Nanobody mutations against a Bacteroidota helix-turn-helix transcriptional regulator

The target is a helix-turn-helix transcriptional regulator from Bacteroidota: MQQENSEELSEREREVLQKIALGKTNKEVANELFISTHTVISHRKNITRKLGIKTVSGLTVYAILNQIISMEDIS

The starting nanobody, numbered sequentially rather than by an antibody scheme: QVQLVESGGGLVQPGGSLRLSCAASRSDLSDYAVGWYRQAPGKERESVASHISEDLTTYADSVKGRFTISRDNAKNTVYLQMNSLKPEDTAVYYCTTANIESIRLSWGQGTQVTVSS

Here is the predicted structure of the unmutated complex.
């Protein structure tokens, strides 16, 4: 069986990605997940590295195409 | 706005193969992320495959190793090669594209794939 990415997103990273794709700021993400903004920034760096996507718009597209969020969620 | 037309569906026996095509018009797909979704009767639509960049392709676990997404930018076309087909792959398959800059999605009308003896 072929693995997905060479480094899969962790469950926490998927939660961070979901909120970023919905347009949340680092502070909002931190408050909602009960973590520090430093931890959010660290997760964002790991997400960017694992996916090879450096823009918020690219991350949003990834999240939509992989059903992490729906198109209705971004209106 | 991109217009998408899926084709290549049909009736096939288990273990068989099909190649779906998604032809785009009105826009050049080379700047777009692309994907395939499917919806079986009575089920929610599910993501099957996505190609976001040359270095990032994803597959649903249920199709990994059997399906391959690809694109031919010269023909402005996206493909889904489906091998080792199973009855549970029966669904309407939809092509979608997303413009990364504007986060705008486009969807086709779908093509029916039926895997049955």

Every structure and outcome here is a computer prediction, not a laboratory measurement.

Candidate 1. What does A33P/L56I do to the starting design, the first parent? It puts a proline in the binder's CDR1 and moves a side-chain branch in CDR2. The parent has no reliable placement on the target, so the old residues have no assignable contacts. Prediction: The pair is predicted to be damaging and is dropped. The candidate cannot be placed reliably either, so contacts offer no explanation.

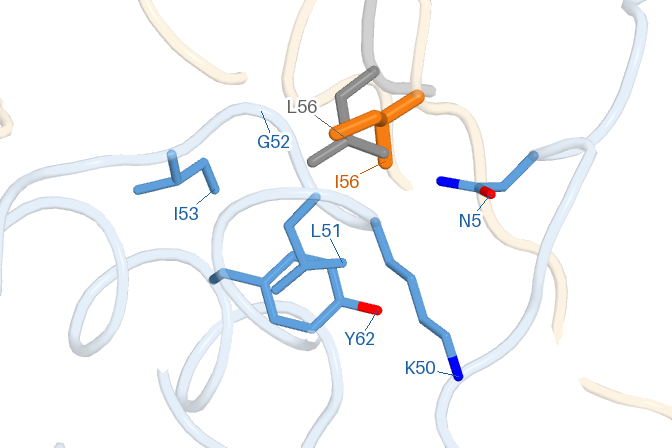
L56I near target N5, K50, L51, I53 and Y62, with the old side chain in gray, the new one in orange and target residues in blue. Only one of the repeated predictions is pictured each time, with dashes for its possible hydrogen bonds; the text goes by what most predictions agree on, which may be fewer bonds.

Candidate 2. How does the starting design respond to S50M/L56Y, which enlarges two CDR2 side chains whose partners are unknown? Prediction: These mutations are expected to be damaging, and the parent stays. Methionine and tyrosine offer more surface to bury, but no dependable arrangement of the complex emerges to show why they fare worse.

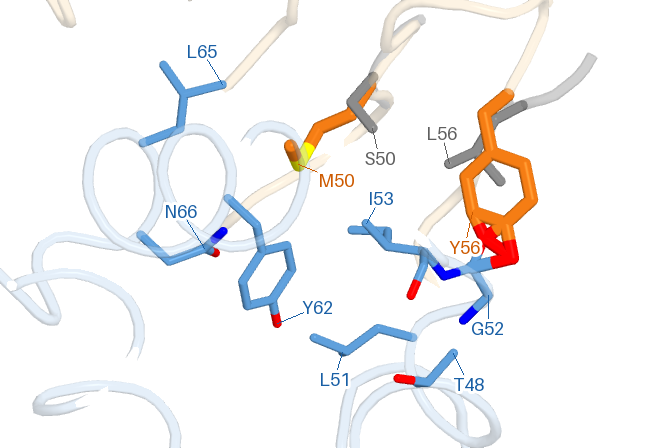
S50M/L56Y near target L51, I53, Y62, L65 and N66, with the parent overlaid on the candidate's pose.

Candidate 3. What about A33L/L56G, which adds bulk in CDR1 and removes a side chain in CDR2, again with no old contacts to go on? Prediction: A damaging effect is predicted, so neither mutation is kept. The binder's position remains uncertain, and so does the cause.

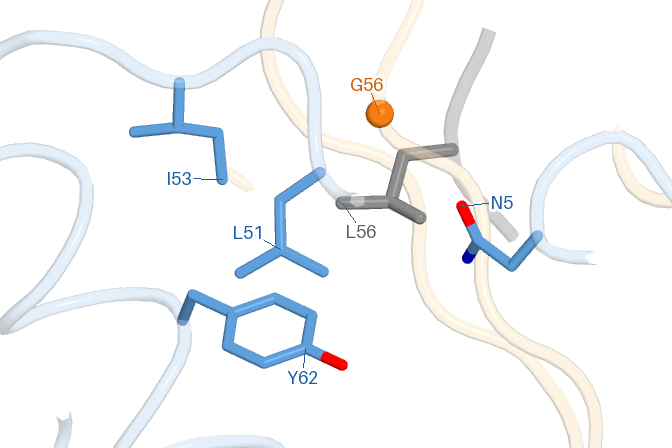
L56G beside target N5, L51, I53 and Y62.

Candidate 4. What follows from I52Y/A98W, which places large aromatic rings in CDR2 and CDR3, at positions with no established contacts? Prediction: The combination is predicted to be damaging, and the starting design remains the parent. Aromatic rings often anchor interfaces, but these yield no trustworthy complex to interpret.

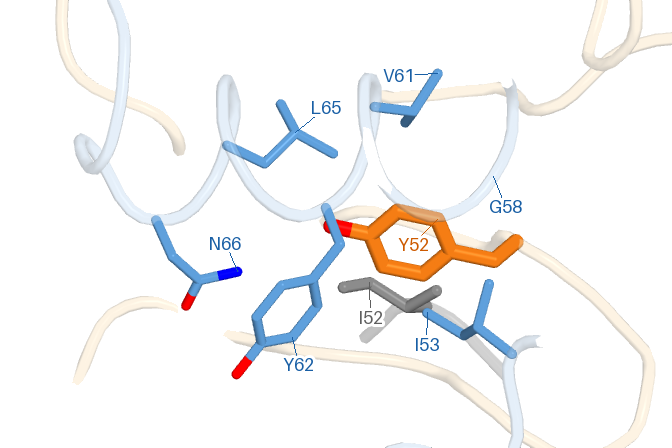
I52Y among target I53, G58, V61, Y62, L65 and N66.

Candidate 5. What does I100M/I103V do in CDR3? Two isoleucines, neither with known partners, become a flexible methionine and a smaller valine. Prediction: This pair is predicted to be strongly advantageous, and the candidate becomes the parent. The binder now has a credible placement. Its M100 lies against target G58 and V61 and makes a backbone hydrogen bond to target S57, while its V103 rests on target S57, T60 and V61. An unbranched chain and a compact one plausibly let the loop settle close to this helix, where the target's glycine leaves room. The gain cannot be assigned to either mutation alone.

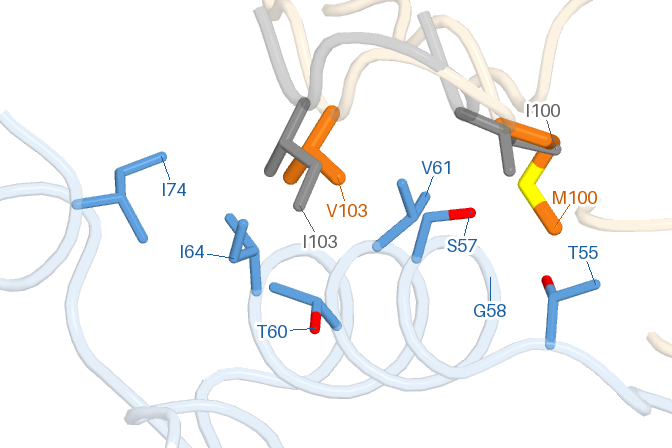
I100M/I103V with target S57, G58, T60, V61 and I64.

Candidate 6. What is the effect of T96I, at a CDR3 threonine that only grazes target L65? Prediction: The mutation is predicted to be advantageous and is carried forward. Binder I96 packs against target L65 and M71. Trading a hydroxyl for a larger, fully nonpolar side chain probably suits these two hydrophobic residues. Elsewhere, binder R45 gains a salt bridge to target E72, and binder S47 and L56 reach target M1 and Q3, respectively, while binder Y37 loses its contact with target Q67. The single mutation earns the credit, though some benefit may come through these wider shifts.

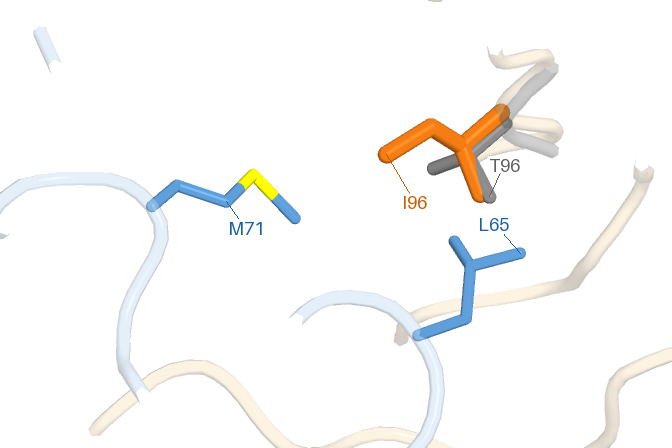
T96I next to target L65 and M71.

Candidate 7. How does L56M/E101K fare? In the parent, L56 sits among target Q3, L51, I53 and Y62, and E101 makes a backbone hydrogen bond to target S57. Prediction: The result is expected to be damaging, and the parent is retained. Binder M56 still meets target L51 and Y62 but gives up Q3 and I53, and binder D61 loses target Q2. Binder K101 preserves the backbone bond. Leucine's branched tip may fill this mostly hydrophobic patch better than methionine does, although the charge reversal at 101 could also contribute.

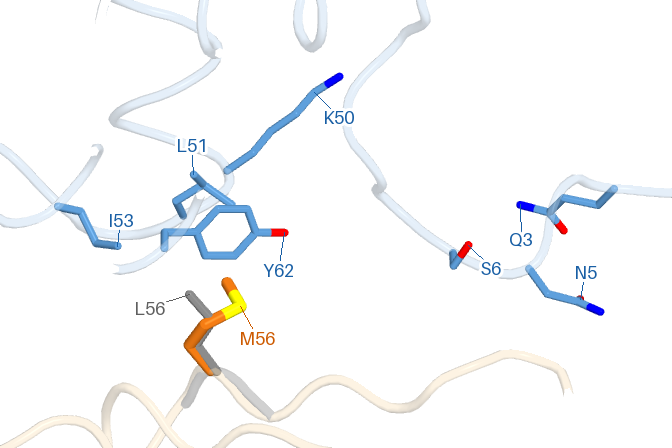
L56M with target Q3, L51, I53 and Y62.

Candidate 8. What happens with L56K/T58P? Binder L56 touches target Q3, L51, I53 and Y62, while T58 contacts target Q2, Q3 and N66 and hydrogen bonds to the last. Prediction: Together they are predicted to be strongly damaging, and both are discarded. Binder K56 hydrogen bonds to the backbone of target K50 but keeps only L51 of its former partners, and binder P58 merely packs against target N66. The backbone pairing of binder T57 with target E4 disappears, as do the packing contacts of binder S47 with target M1 and Q67. New links, including a hydrogen bond from binder S50 to target N66 and a salt bridge from binder K64 to target E8, do not compensate. Likely costs are a charge in a hydrophobic patch and a proline constraining the CDR2 backbone.

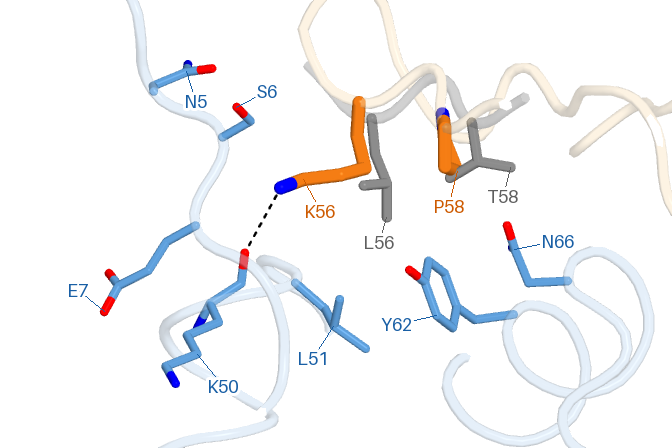
L56K/T58P near target K50, L51, Y62 and N66.

Candidate 9. What comes of L56D/V103A? It replaces the binder's leucine that meets target Q3, L51, I53 and Y62, and its valine that meets target S57, T60 and V61. Prediction: A strongly damaging effect is predicted, leaving the parent unchanged. Binder D56 only brushes target Y62, and A103 retains target S57 and T60 but falls short of V61. Contacts with target M1, Q2 and E4 also go, including the backbone pairing of binder T57. Both mutations remove nonpolar surface from hydrophobic sites, which probably explains the decline, but their shares cannot be separated.

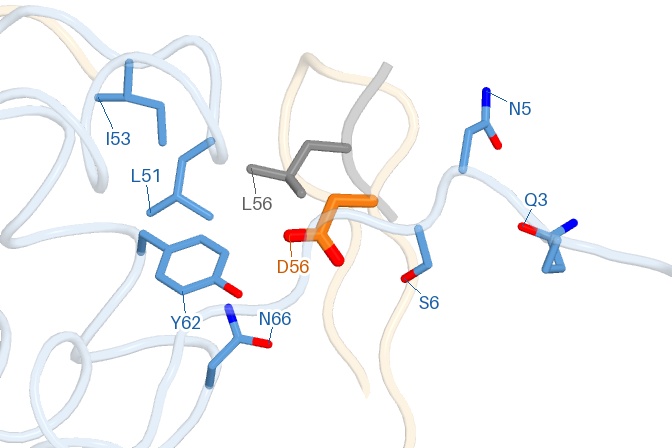
L56D with target Q3, L51, I53, Y62 and N66.

Candidate 10. Where does T58A/L105E lead? Binder T58 contacts target Q2, Q3 and N66, with a hydrogen bond to N66, and binder L105 lies against target I64 and M71. Prediction: The pair is predicted to be advantageous and gives the new parent. Binder A58 nestles against target M1 and Q3, while E105 has just a glancing contact with target I74. Binder S50 takes over hydrogen bonding to target N66, and binder Y37 and I52 gain contacts with target Q67 and L65, respectively. Binder R45 loses its salt bridge, and binder S47 and I96 stop packing against target Q67 and M71. A smaller residue at 58 may let CDR2 seat more comfortably, but this mix of gains and losses does not clearly explain the result or show which mutation helps.

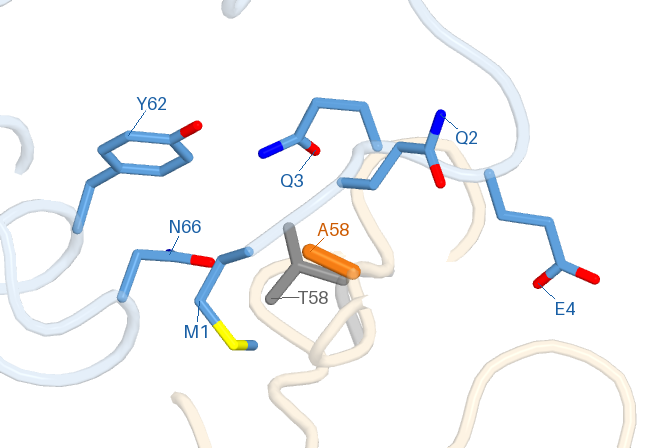
T58A beside target M1, Q2, Q3, E4, Y62 and N66.

Candidate 11. How does T57S/M100N compare with this parent? Binder T57 pairs backbone to backbone with target E4. Binder M100 makes backbone hydrogen bonds to target S57 and G58 and packs against target G58 and V61. Prediction: The mutations are predicted to be strongly damaging and are not kept. The binder can no longer be placed reliably, so no new contacts can be described. Both replacements could in principle make the same backbone bonds, which points to the side chains. Asparagine lacks methionine's nonpolar reach, and serine may hold an extended backbone less well than threonine.

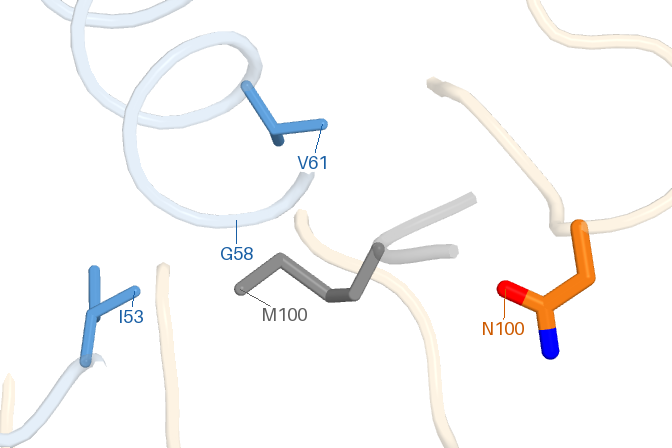
M100N near target I53, G58 and V61, with the candidate overlaid on the parent's pose.

Candidate 12. What does S50N/A58E bring? The parent's S50 touches target L65 and hydrogen bonds to target N66, and its A58 touches target M1 and Q3. Prediction: This candidate is expected to be strongly damaging, so the parent stands. Binder N50 stays against target L65 and bonds to its backbone instead of to N66. Binder E58 contacts target M1, Q2, Q3 and Y62 and hydrogen bonds to target Y62 and N66. Target M71 trades binder W107 for E105, and binder Y37 loses target Q67. The added hydrogen bonds would not suggest this outcome. One possibility is that stripping water from larger polar groups, especially a carboxylate, costs more than the bonds return.

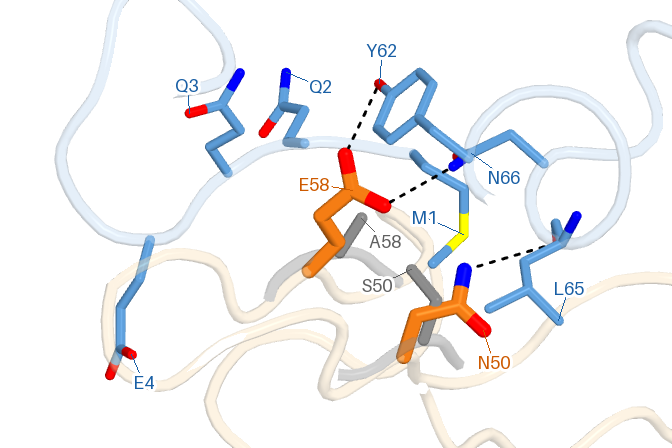
S50N/A58E among target M1, Q2, Q3, Y62, L65 and N66.

Candidate 13. What about G35L/E105D, at two binder positions with only marginal contacts, G35 to target L65 and E105 to target I74? Prediction: The pair is predicted to be strongly damaging and is set aside. No dependable complex remains. Position 35 lies on the nanobody's sheet near I96 and S50, so a leucine there may crowd the space that target L65 occupies. Shortening the acidic residue at 105 looks milder, but it is not tested separately.

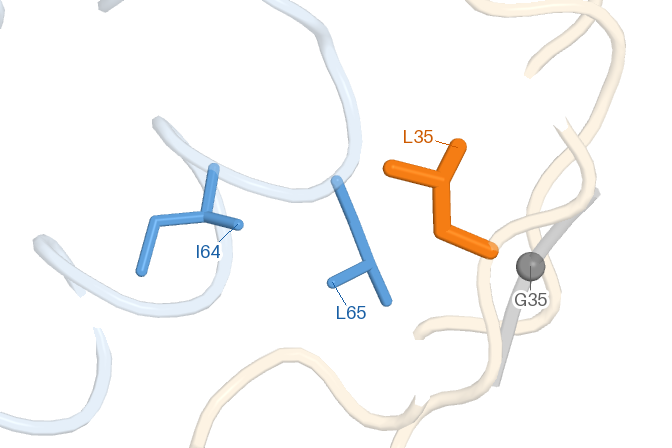
G35L beside target I64 and L65, with the candidate overlaid on the parent's pose.

Candidate 14. What does one added methyl group do in S50T, where the binder's serine contacts target L65 and hydrogen bonds to target N66? Prediction: It is predicted to be damaging, and serine stays. Binder T50 preserves both interactions and adds packing against target N66. Meanwhile, target L65 loses binder I52 and gains binder Y37. The methyl may nudge that leucine away from CDR2. A tight space at 50 would also fit the results with methionine and asparagine, though both came with other mutations.

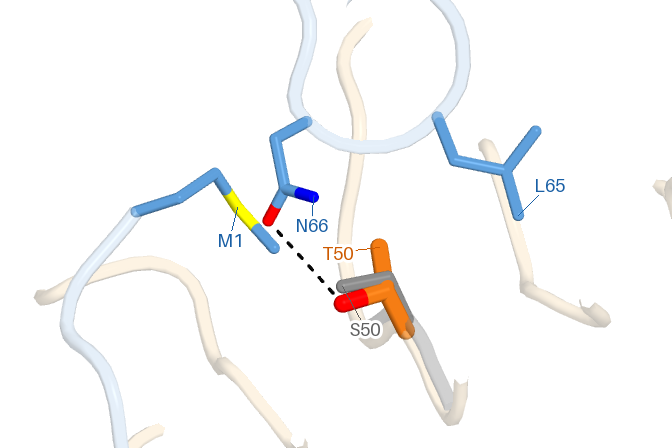
S50T with target M1, L65 and N66.

Candidate 15. What results from I52G/A58G in CDR2? Binder I52 rests on target Y62 and L65, and A58 on target M1 and Q3. Prediction: The two glycines are expected to be strongly damaging, and neither is adopted. The binder's placement becomes uncertain. Removing these side chains presumably sacrifices hydrophobic packing and loosens the loop, with either mutation or both responsible.

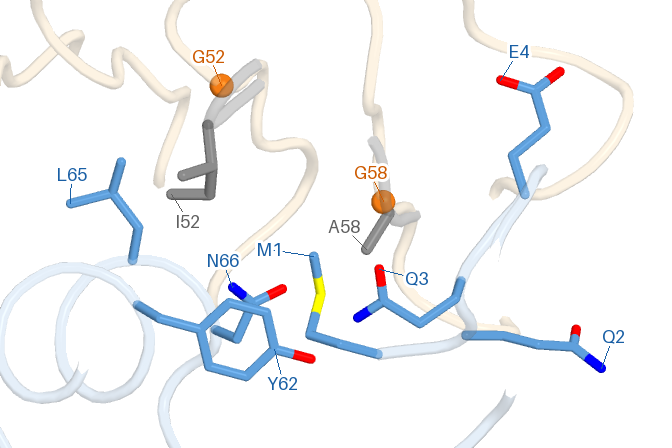
I52G/A58G near target M1, Q3, Y62 and L65, with the candidate overlaid on the parent's pose.

Candidate 16. How does V103L fare, lengthening the CDR3 side chain that sits against target S57, T60 and V61? Prediction: On its own, this mutation is predicted to be strongly damaging, so valine is kept. Binder L103 retains target S57 and T60 but loses V61, and binder K64 stops packing against target Q2. Shape seems to matter more here than hydrophobicity alone. Alanine also misses target V61, and the isoleucine-bearing starting design has no reliable placement, although those comparisons involve other mutations.

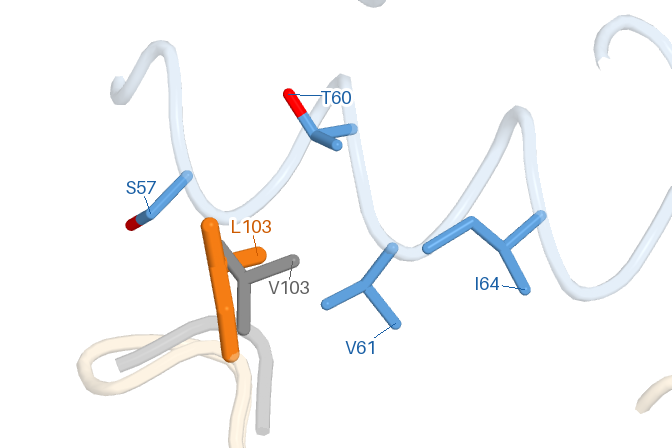
V103L against target S57, T60, V61 and I64.

The best design overall is candidate 10, which carries T58A/T96I/I100M/I103V/L105E. Together these mutations are predicted to be strongly advantageous over the start, and the interface is modelled with moderate confidence.

Its sequence: QVQLVESGGGLVQPGGSLRLSCAASRSDLSDYAVGWYRQAPGKERESVASHISEDLTAYADSVKGRFTISRDNAKNTVYLQMNSLKPEDTAVYYCITANMESVRESWGQGTQVTVSS

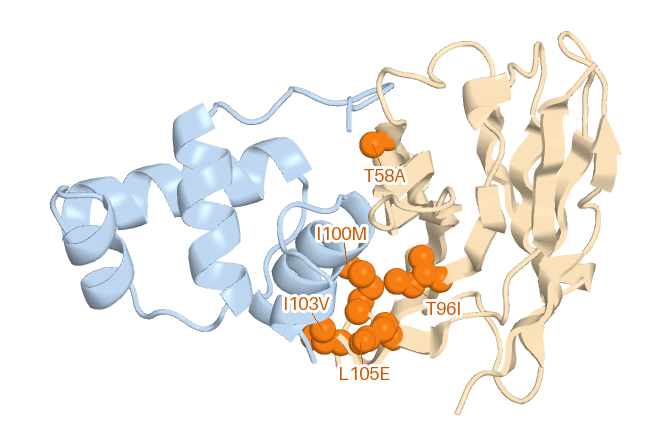
The whole final complex, with the target in pale blue, the binder in pale orange and side chains that differ from the start as orange spheres.

What does this target want from a binder? The predictions favor closely fitted nonpolar side chains along the target helix from S57 to N66. In the binder's CDR3, that means methionine at 100 over target G58 and V61, valine at 103 against target S57, T60 and V61, and isoleucine at 96 against target L65. Single mutations support the choices at 96 and 103, while the evidence at 100 comes from pairs. In CDR2, also on paired evidence, they favor I52 against target Y62 and L65, and L56 against target L51, I53 and Y62.

Small residues and hydrogen bonds complete the modelled interface. Binder S50 bonds to target N66, and binder A58 sits between T57 and Y59, whose backbones pair with target E4 and Q2. In the binder's framework, Y37, R45 and S47 hydrogen bond to target I64, Q67 and L65, respectively, and W107 covers target M71. Binder position 105 accepts glutamate and appears not to need a hydrophobic side chain.

The predictions disfavor even modest enlargement of binder S50 to threonine or V103 to leucine. With less certainty, because these mutations come in pairs, they also argue against charge at 56, proline or glutamate at 58, bulk at 35, a short polar residue at 100 and glycines at 52 and 58. Overall, they favor preserving hydrophobic fit and backbone pairing over adding polar contacts.